Single-residue replacements in a minibinder against an EthD domain-containing protein

The target is a bacterial EthD domain-containing protein.

Target sequence: MSKKIKLVALLKSKPGMTREEFKKRWVDQHALMPAKWKNIKGYTINIAIDEYQEIKGDLPYNGTAELYWDSLAEMQEDFATDEAKLAGADADEFTILRDHVYTEEFIIKPLK

Starting binder sequence: SFAAARGLDPATRKRVLSRRLSRLIQRVKASELTPAEARREAERVAERMKREAGIDDRSADVVVAPHFAV

Backbone model:
């Protein structure tokens, strides 16, 4: 039985981008690329909320994305495409840092 | 030569590429490279391994892509 894969991508915007600019560039523009990938089963983007940025100062990341596949093989198939290369290059245009954690998800309390 | 052939096996090639990729990521975290610069360097290393060592495109992609993904 193959393990389902969740990628947790952590993104830091380029200096000088506002939260609204980063949100629009990522959610409204960049996200259209991975959303079309053959094997993706889910895709969510999370933008850091303002309330805690004022308290904690500069965050190491300004948001996260979560991408889901039914297996490592299906994820690797999507990554081995020109579309994936273009999406990664597009992310380079508005971020100064990205980190990637490839995970097996365990749902403790499901979303309503 | 047998010694030369051992230096070109797929596991050794992947190990060398992975170490170079790790160094590129460290330089991005240290602000010595941009993500785009690191991607270009990683692609050059992968192309050289394909041309000189016969690693196919898919094998190179599954090593490189996880470090430079969306």
């Amino acid at each position: 039985m193959s393990k389902k894969i969740k990628l947790v991508a952590l993104l830091k915007s380029k200096p000088g981008m506002t939260r609204e600019e980063f949100k629009k560039r990522w959610v409204d523009q960049h996200a259209l690329m991975p959303a079309k990938w053959k094997n993706i089963k889910g895709y969510t983007i999370n933008i850091a909320i303002d309330e805690y940025q004022e308290i904690k100062g500069d965050l190491p990341y300004n948001g996260t994305a979560e991408l889901y596949w039914d297996s490592l093989a299906e994820m690797q198939e999507d990554f081995a495409t020109d579309e994936a290369k273009l999406a990664g290059a597009d992310a380079d245009e508005f971020t100064i840092l990205r980190d990637h954690v490839y995970t097996e998800e365990f749902i403790i309390k499901p979303l309503k | 030569s047998f010694a030369a052939a051992r230096g070109l096996d797929p596991a050794t090639r992947k190990r060398v590429l992975s170490r170079r990729l790790s160094r590129l990521i460290q330089r991005v975290k240290a602000s010595e490279l941009t993500p785009a610069e690191a991607r270009r360097e990683a692609e050059r290393v992968a192309e050289r391994m394909k041309r000189e060592a016969g690693i196919d495109d898919r094998s190179a992609d599954v090593v490189v892509a996880p470090h430079f993904a969306v």

All structures and effects on binding described here come from computation, not from experiment.

1. Changing binder alanine 69 to serine sharply decreases predicted affinity relative to the starting design, which is the first parent. Ala69, in the binder's C-terminal loop, rests against target Phe79 and His100 and forms backbone hydrogen bonds with Arg98 and His100. The mutant cannot be placed reliably on the target. One possible reason is that an added hydroxyl is too bulky or too polar for this aromatic setting.

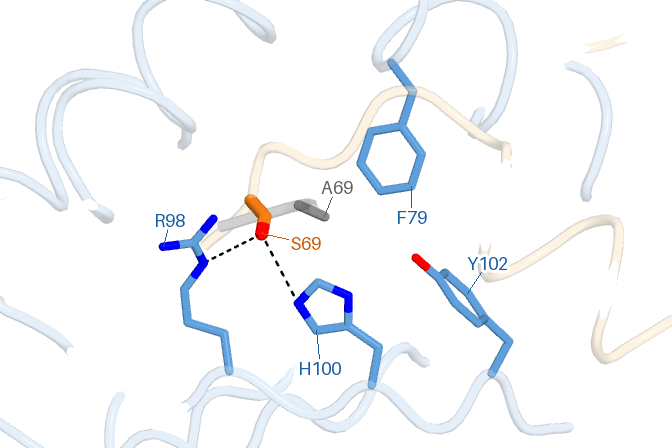
Binder alanine 69 (gray) to serine (orange), with target Phe79, Arg98, His100 and Tyr102 in blue. Each close-up shows one of several predicted models, with close polar atoms joined by dashes; some don't hold up in repeat predictions, and the text doesn't count them.

2. The histidine 67 to arginine mutant, altered in binder helix 4, is expected to be a much weaker binder than the parent. His67 only grazes target His100, and the arginine mutant has no dependable binding mode. So slight a contact does not explain the loss, although a long, positively charged side chain may suit the position less well than a ring.

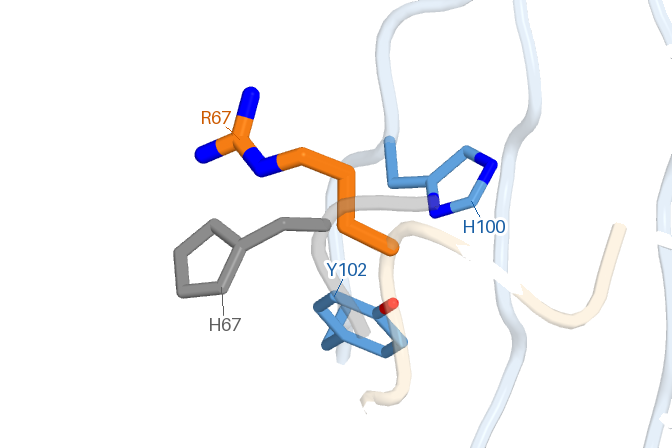
Binder histidine 67 to arginine, beside target His100 and Tyr102.

3. With arginine 39 to valine, in binder helix 3, predicted affinity is lower. Arg39 forms a salt bridge with target Asp92, hydrogen-bonds to the backbone of Gly88 and lies against Gly88 and Ala89, though it also sits near the like charge of target Arg98. The mutant's placement is uncertain. Short, uncharged valine can supply neither polar interaction, which probably outweighs any relief from repulsion.

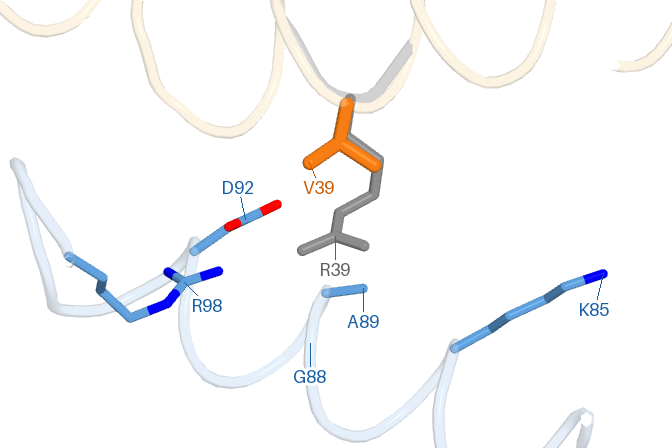
Binder arginine 39 to valine, overlaid on the parent's pose, with target Gly88, Ala89, Asp92 and Arg98.

4. The replacement of phenylalanine 68 to aspartate, in binder helix 4, gives a mutant predicted to bind far more weakly. Phe68 engages target Arg98 through a backbone hydrogen bond. Aspartate could in principle keep that bond and pair with the arginine, yet no convincing complex emerges. The contacts leave this unexplained; aspartate's low helix propensity may unsettle the local backbone.

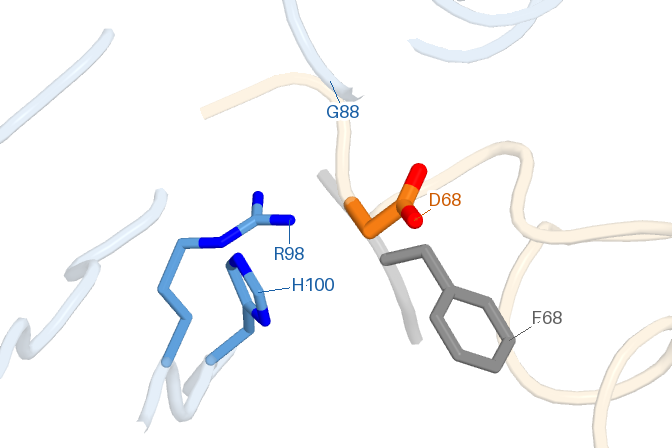
Binder phenylalanine 68 to aspartate, near target Gly88, Arg98 and His100.

5. Changing binder arginine 39 to lysine greatly decreases predicted affinity. Lysine retains the positive charge that pairs with target Asp92 in the parent, but the mutant has no well-defined position on the target. Charge alone therefore seems insufficient. Arginine's longer reach and broad guanidinium group may be what lets it engage target Asp92 and the Gly88 backbone together.

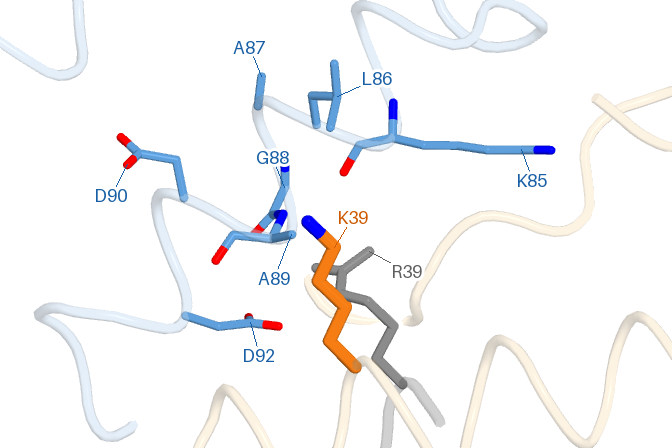
Binder arginine 39 to lysine, overlaid on the parent's pose, with target Lys85, Gly88, Ala89 and Asp92.

6. For alanine 65 to isoleucine, in binder helix 4, predicted affinity is much lower than the parent's. The methyl group of Ala65 sits against target Phe79, whereas the mutant's contacts cannot be assigned with confidence. Isoleucine is also nonpolar, so the likely difficulty is shape: a larger, branched side chain may hold the helix away from the ring.

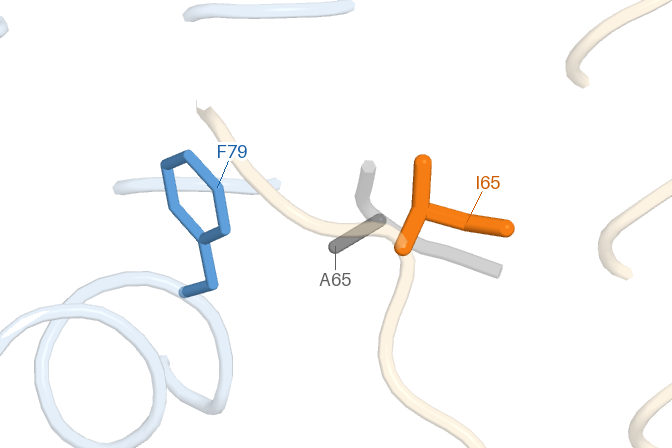
Binder alanine 65 to isoleucine, superimposed on the parent's pose, beside target Phe79.

7. The valine 62 to asparagine mutant is predicted to bind much more weakly. Val62, in binder helix 4, leans on target Gln76. Although asparagine might be expected to hydrogen-bond with a glutamine, the modelled complex becomes unreliable. This suggests that the site rewards nonpolar packing, and asparagine's poor fit to helices may add to the cost.

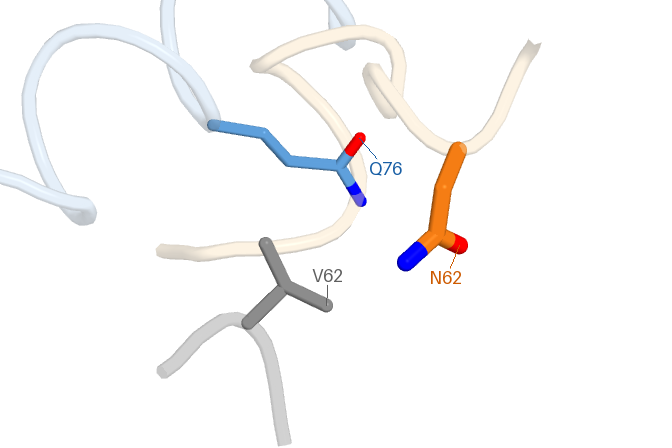
Binder valine 62 to asparagine, superimposed on the parent's pose, beside target Gln76.

8. Predicted affinity decreases steeply on changing binder alanine 69 to glutamine. The parent's packing against target Phe79 and His100 and its backbone bonds to Arg98 and His100 give way to an uncertain arrangement. Together with the serine mutant, this suggests that the close approach of the backbone leaves little tolerance for a larger, polar side chain, though size and polarity are not separated.

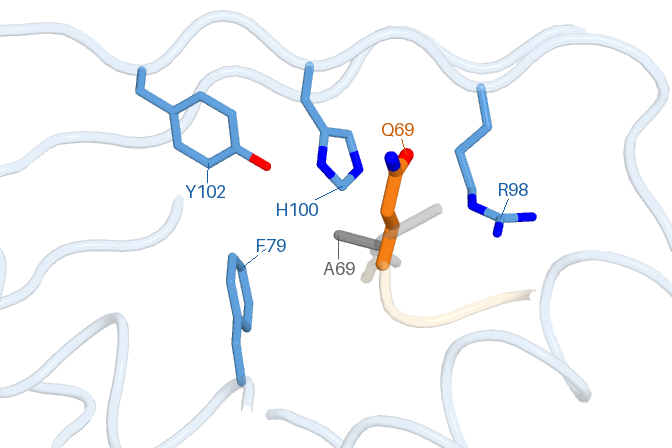
Binder alanine 69 to glutamine, among target Phe79, Arg98, His100 and Tyr102.

9. Changing binder arginine 39 to histidine yields what is expected to be a far weaker binder. No trustworthy placement is found. Histidine is shorter than arginine and mostly neutral, so it is unlikely to reproduce the salt bridge to target Asp92. Valine, lysine and histidine all fall short, consistent with a need for arginine's combination of length, charge and hydrogen-bonding geometry.

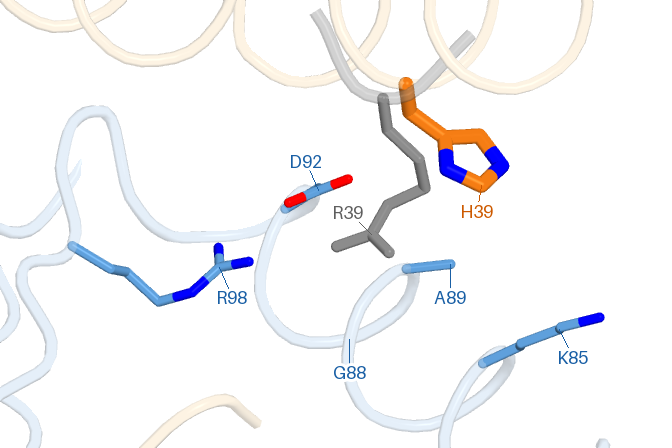
Binder arginine 39 to histidine, overlaid on the parent's pose, with target Gly88, Ala89, Asp92 and Arg98.

10. With binder histidine 67 to phenylalanine, predicted affinity increases, and this mutant becomes the parent. Like the histidine, Phe67 only brushes target His100, and elsewhere binder Asp61 loses its packing against target Ala80. These contacts do not account for the gain. Given the result with arginine, a neutral, nonpolar ring may help by stabilizing this end of helix 4.

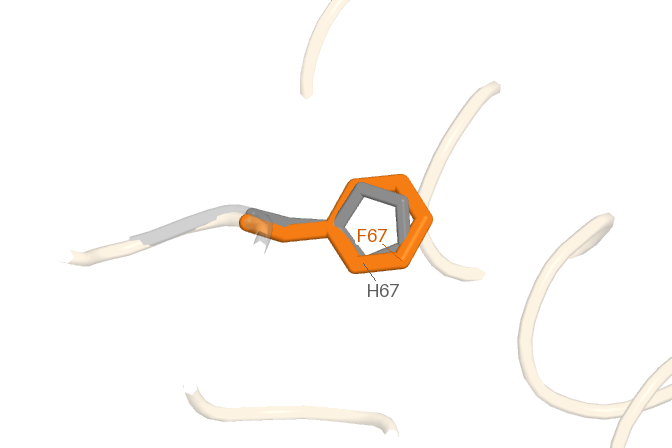
Binder histidine 67 to phenylalanine, with no target residue near enough to be drawn.

11. The proline 35 to valine mutant is predicted to bind far more weakly than the new parent. Pro35, in binder helix 3, nestles against target Asp92 and Ile96, but with valine the binder's orientation is unresolved. Because valine preserves nonpolar character, proline's compact ring or its restraint on the backbone is probably what matters.

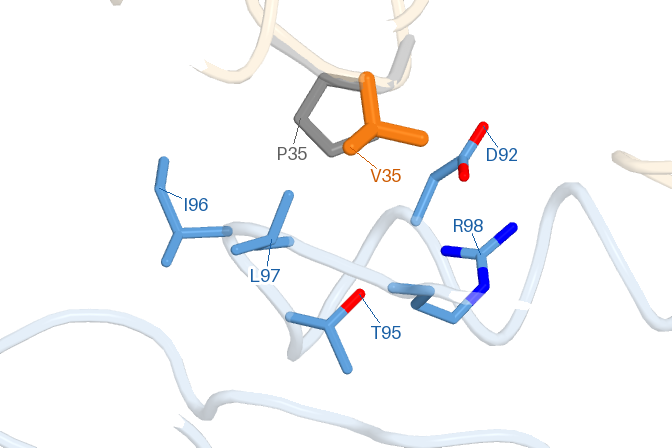
Binder proline 35 to valine, laid over the parent's pose, with target Asp92, Thr95, Ile96 and Leu97.

12. Predicted affinity is much lower after changing valine 70 to asparagine at the binder's C terminus. In the parent, Val70 fits against target Pro34, Trp37 and Leu67 and makes a backbone hydrogen bond to His100. The mutant gives no credible bound structure. A polar amide would plausibly give up water on entering this hydrophobic patch and find little to bond with in return.

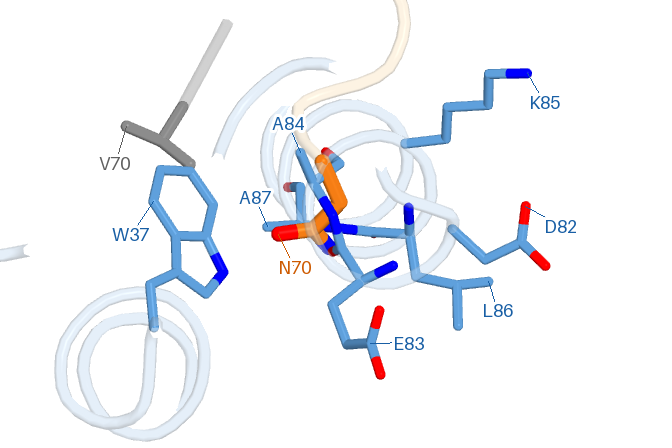
Binder valine 70 to asparagine, laid over the parent's pose, with target Trp37 and the stretch from Asp82 to Ala87.

13. Changing binder phenylalanine 68 to methionine causes a large decrease in predicted affinity. The parent's contact here is still the backbone hydrogen bond to target Arg98, and the mutant cannot be positioned with any certainty. Since both aspartate and nonpolar, helix-friendly methionine fare poorly, the aromatic ring itself may help shape the binder's C-terminal segment, though the contacts do not show this.

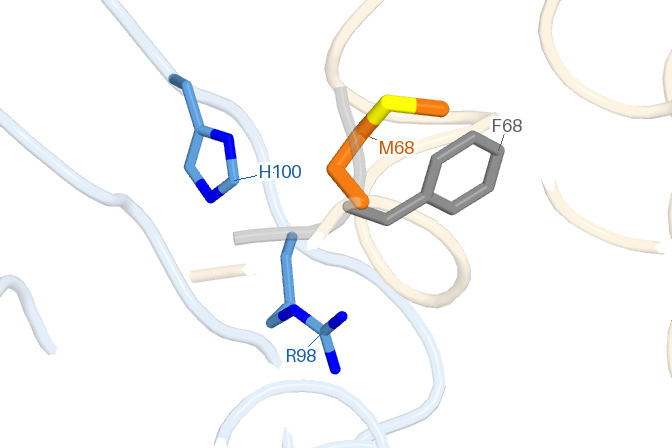
Binder phenylalanine 68 to methionine, near target Arg98 and His100.

14. The aspartate 61 to glutamate mutant, altered in binder helix 4, is expected to be a much weaker binder. Asp61 forms a salt bridge with target Lys85 in the starting design but has only marginal contact with it in the current parent. Glutamate keeps the charge and adds a methylene group, yet the binding mode becomes doubtful. The contacts offer no explanation for so large an effect.

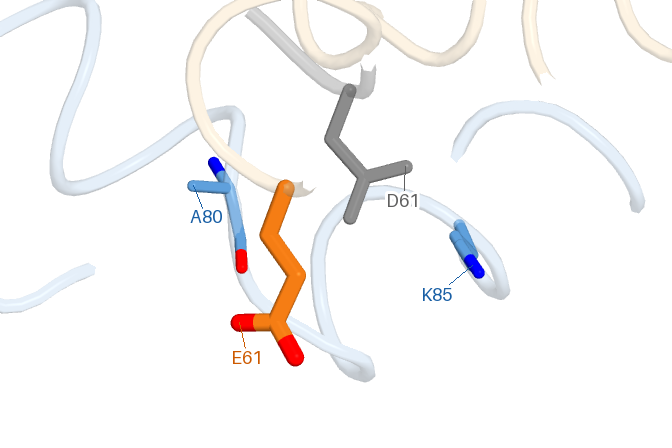
Binder aspartate 61 to glutamate, near target Ala80 and Lys85.

15. The proline 66 to methionine mutant, also altered in binder helix 4, is predicted to bind more tightly and becomes the parent, retaining Phe67. Pro66 lies against target Tyr102 and makes a backbone hydrogen bond to it. Met66 keeps both interactions and extends to target Met75 and Phe79. Its flexible, nonpolar side chain probably covers this hydrophobic surface more fully, and removing proline may also relax the helix. Elsewhere, binder Ala36 now meets target Asp92, binder Val62 meets target Ala80, and binder Phe67 gains a backbone hydrogen bond to target His100. Binder Arg39 loses its bond to target Gly88 but also escapes the like charge of Arg98, while binder Val70 leaves target Pro34. The gain may reflect this wider adjustment as well.

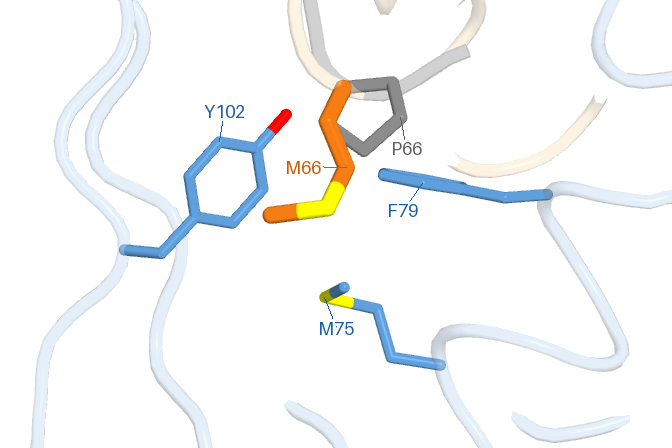
Binder proline 66 to methionine, with target Met75, Phe79 and Tyr102.

16. With binder alanine 65 to glycine, predicted affinity is lower than that of the new parent. Packing against target Phe79 dwindles to a faint touch on Phe79 and Tyr102. Binder Val62 also loses target Ala80, although binder Val70 gains target Trp37. Glycine removes the methyl group and makes helices more flexible. Considering the earlier isoleucine mutant, alanine appears large enough to reach the ring without crowding it.

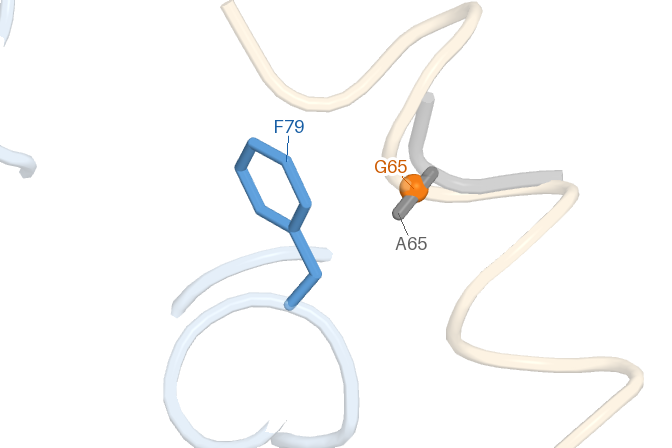
Binder alanine 65 to glycine, beside target Phe79.

17. For lysine 29 to histidine, in binder helix 2, predicted affinity is higher, and the replacement joins Phe67 and Met66 in the parent. Lys29 forms a salt bridge with target Asp99. His29 hydrogen-bonds to the same aspartate and also sits against target Leu97. An exposed salt bridge often contributes little, so a less flexible side chain that combines a polar bond with packing may be worth more here.

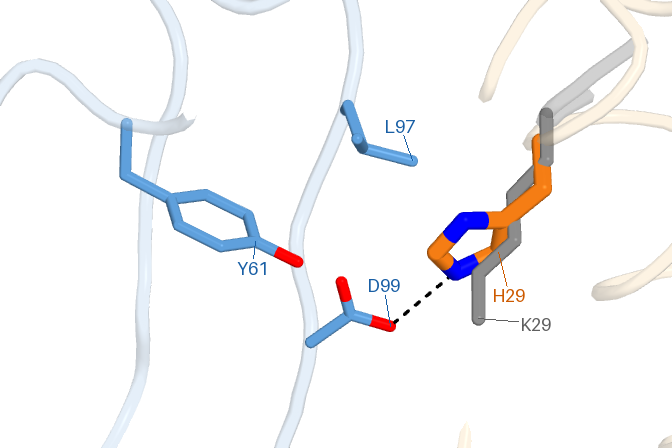
Binder lysine 29 to histidine, with target Tyr61, Leu97 and Asp99.

18. Changing binder valine 62 to threonine decreases predicted affinity. Val62 contacts target Gln76 and Ala80, whereas Thr62 retains only Gln76. The side chains have nearly the same shape, with a hydroxyl in place of a methyl group, so the loss probably reflects reduced nonpolar contact. The asparagine mutant points the same way.

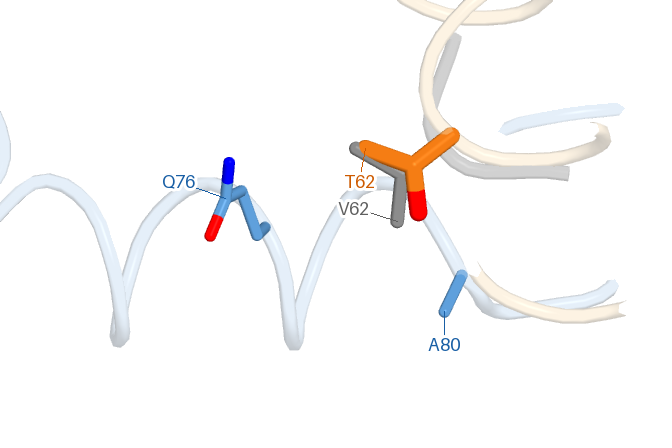
Binder valine 62 to threonine, beside target Gln76 and Ala80.

19. With valine 45 to aspartate, in binder helix 3, predicted affinity is essentially unchanged, and the parent is kept. Neither residue makes a persistent contact with the target, which probably explains why exchanging a nonpolar side chain for a charged one matters so little.

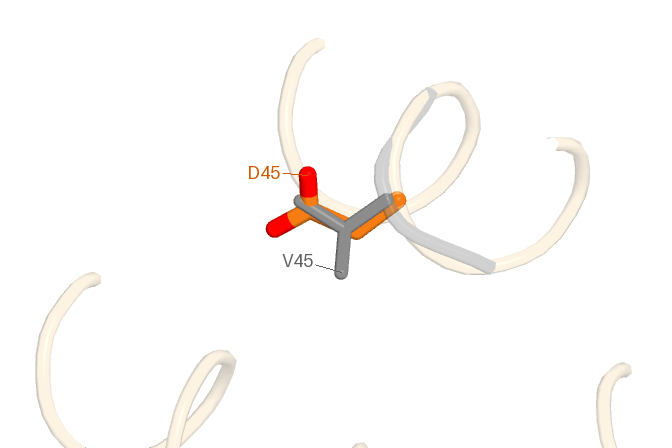
Binder valine 45 to aspartate, with no target residue near enough to be drawn.

The best design is mutant 17, which combines histidine 67 to phenylalanine, proline 66 to methionine and lysine 29 to histidine. It is expected to be a much stronger binder than the starting design, and its interface is modelled with confidence.

Final binder sequence: SFAAARGLDPATRKRVLSRRLSRLIQRVHASELTPAEARREAERVAERMKREAGIDDRSADVVVAMFFAV

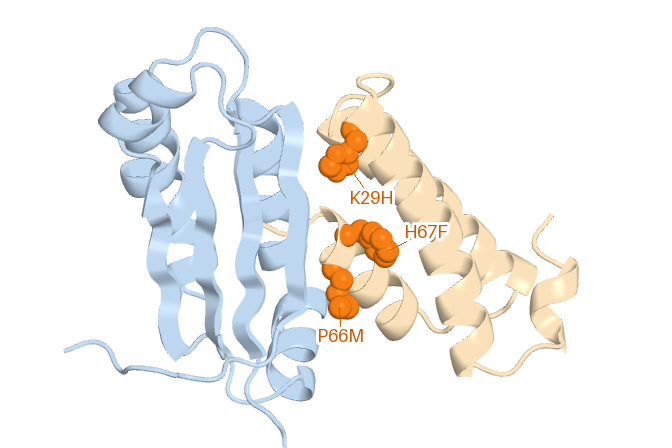
The final complex, with the target in pale blue, the binder in pale orange and the side chains that differ from the start as orange spheres.

Against this target, the predictions favor a binder whose helix 4 presents closely fitted nonpolar side chains. Methionine at binder position 66 spans target Met75, Phe79 and Tyr102, alanine at 65 meets Phe79, and valine at 62 covers Gln76 and Ala80, with binder Arg58 also resting on Ala80. Binder residues 68 to 70 add backbone hydrogen bonds to target Arg98, His100 and His30. In this segment the preference is for a small alanine at 69, a hydrophobic valine at 70 against target Leu67, and phenylalanine at 67 and 68, although target contacts do not explain the value of those rings.

On the more polar part of the site, the predictions favor arginine at binder position 39 to pair with target Asp92, histidine at 29 to engage target Asp99 and Leu97, and proline at 35 against target Ile96, with binder Ala36 alongside on target Asp92. They disfavor polar replacements at binder positions 62, 69 and 70, arginine at 67, and either added bulk or glycine at 65. Even the conservative changes of arginine 39 to lysine and aspartate 61 to glutamate greatly lower predicted affinity, so matching the charge appears insufficient without the matching side-chain shape.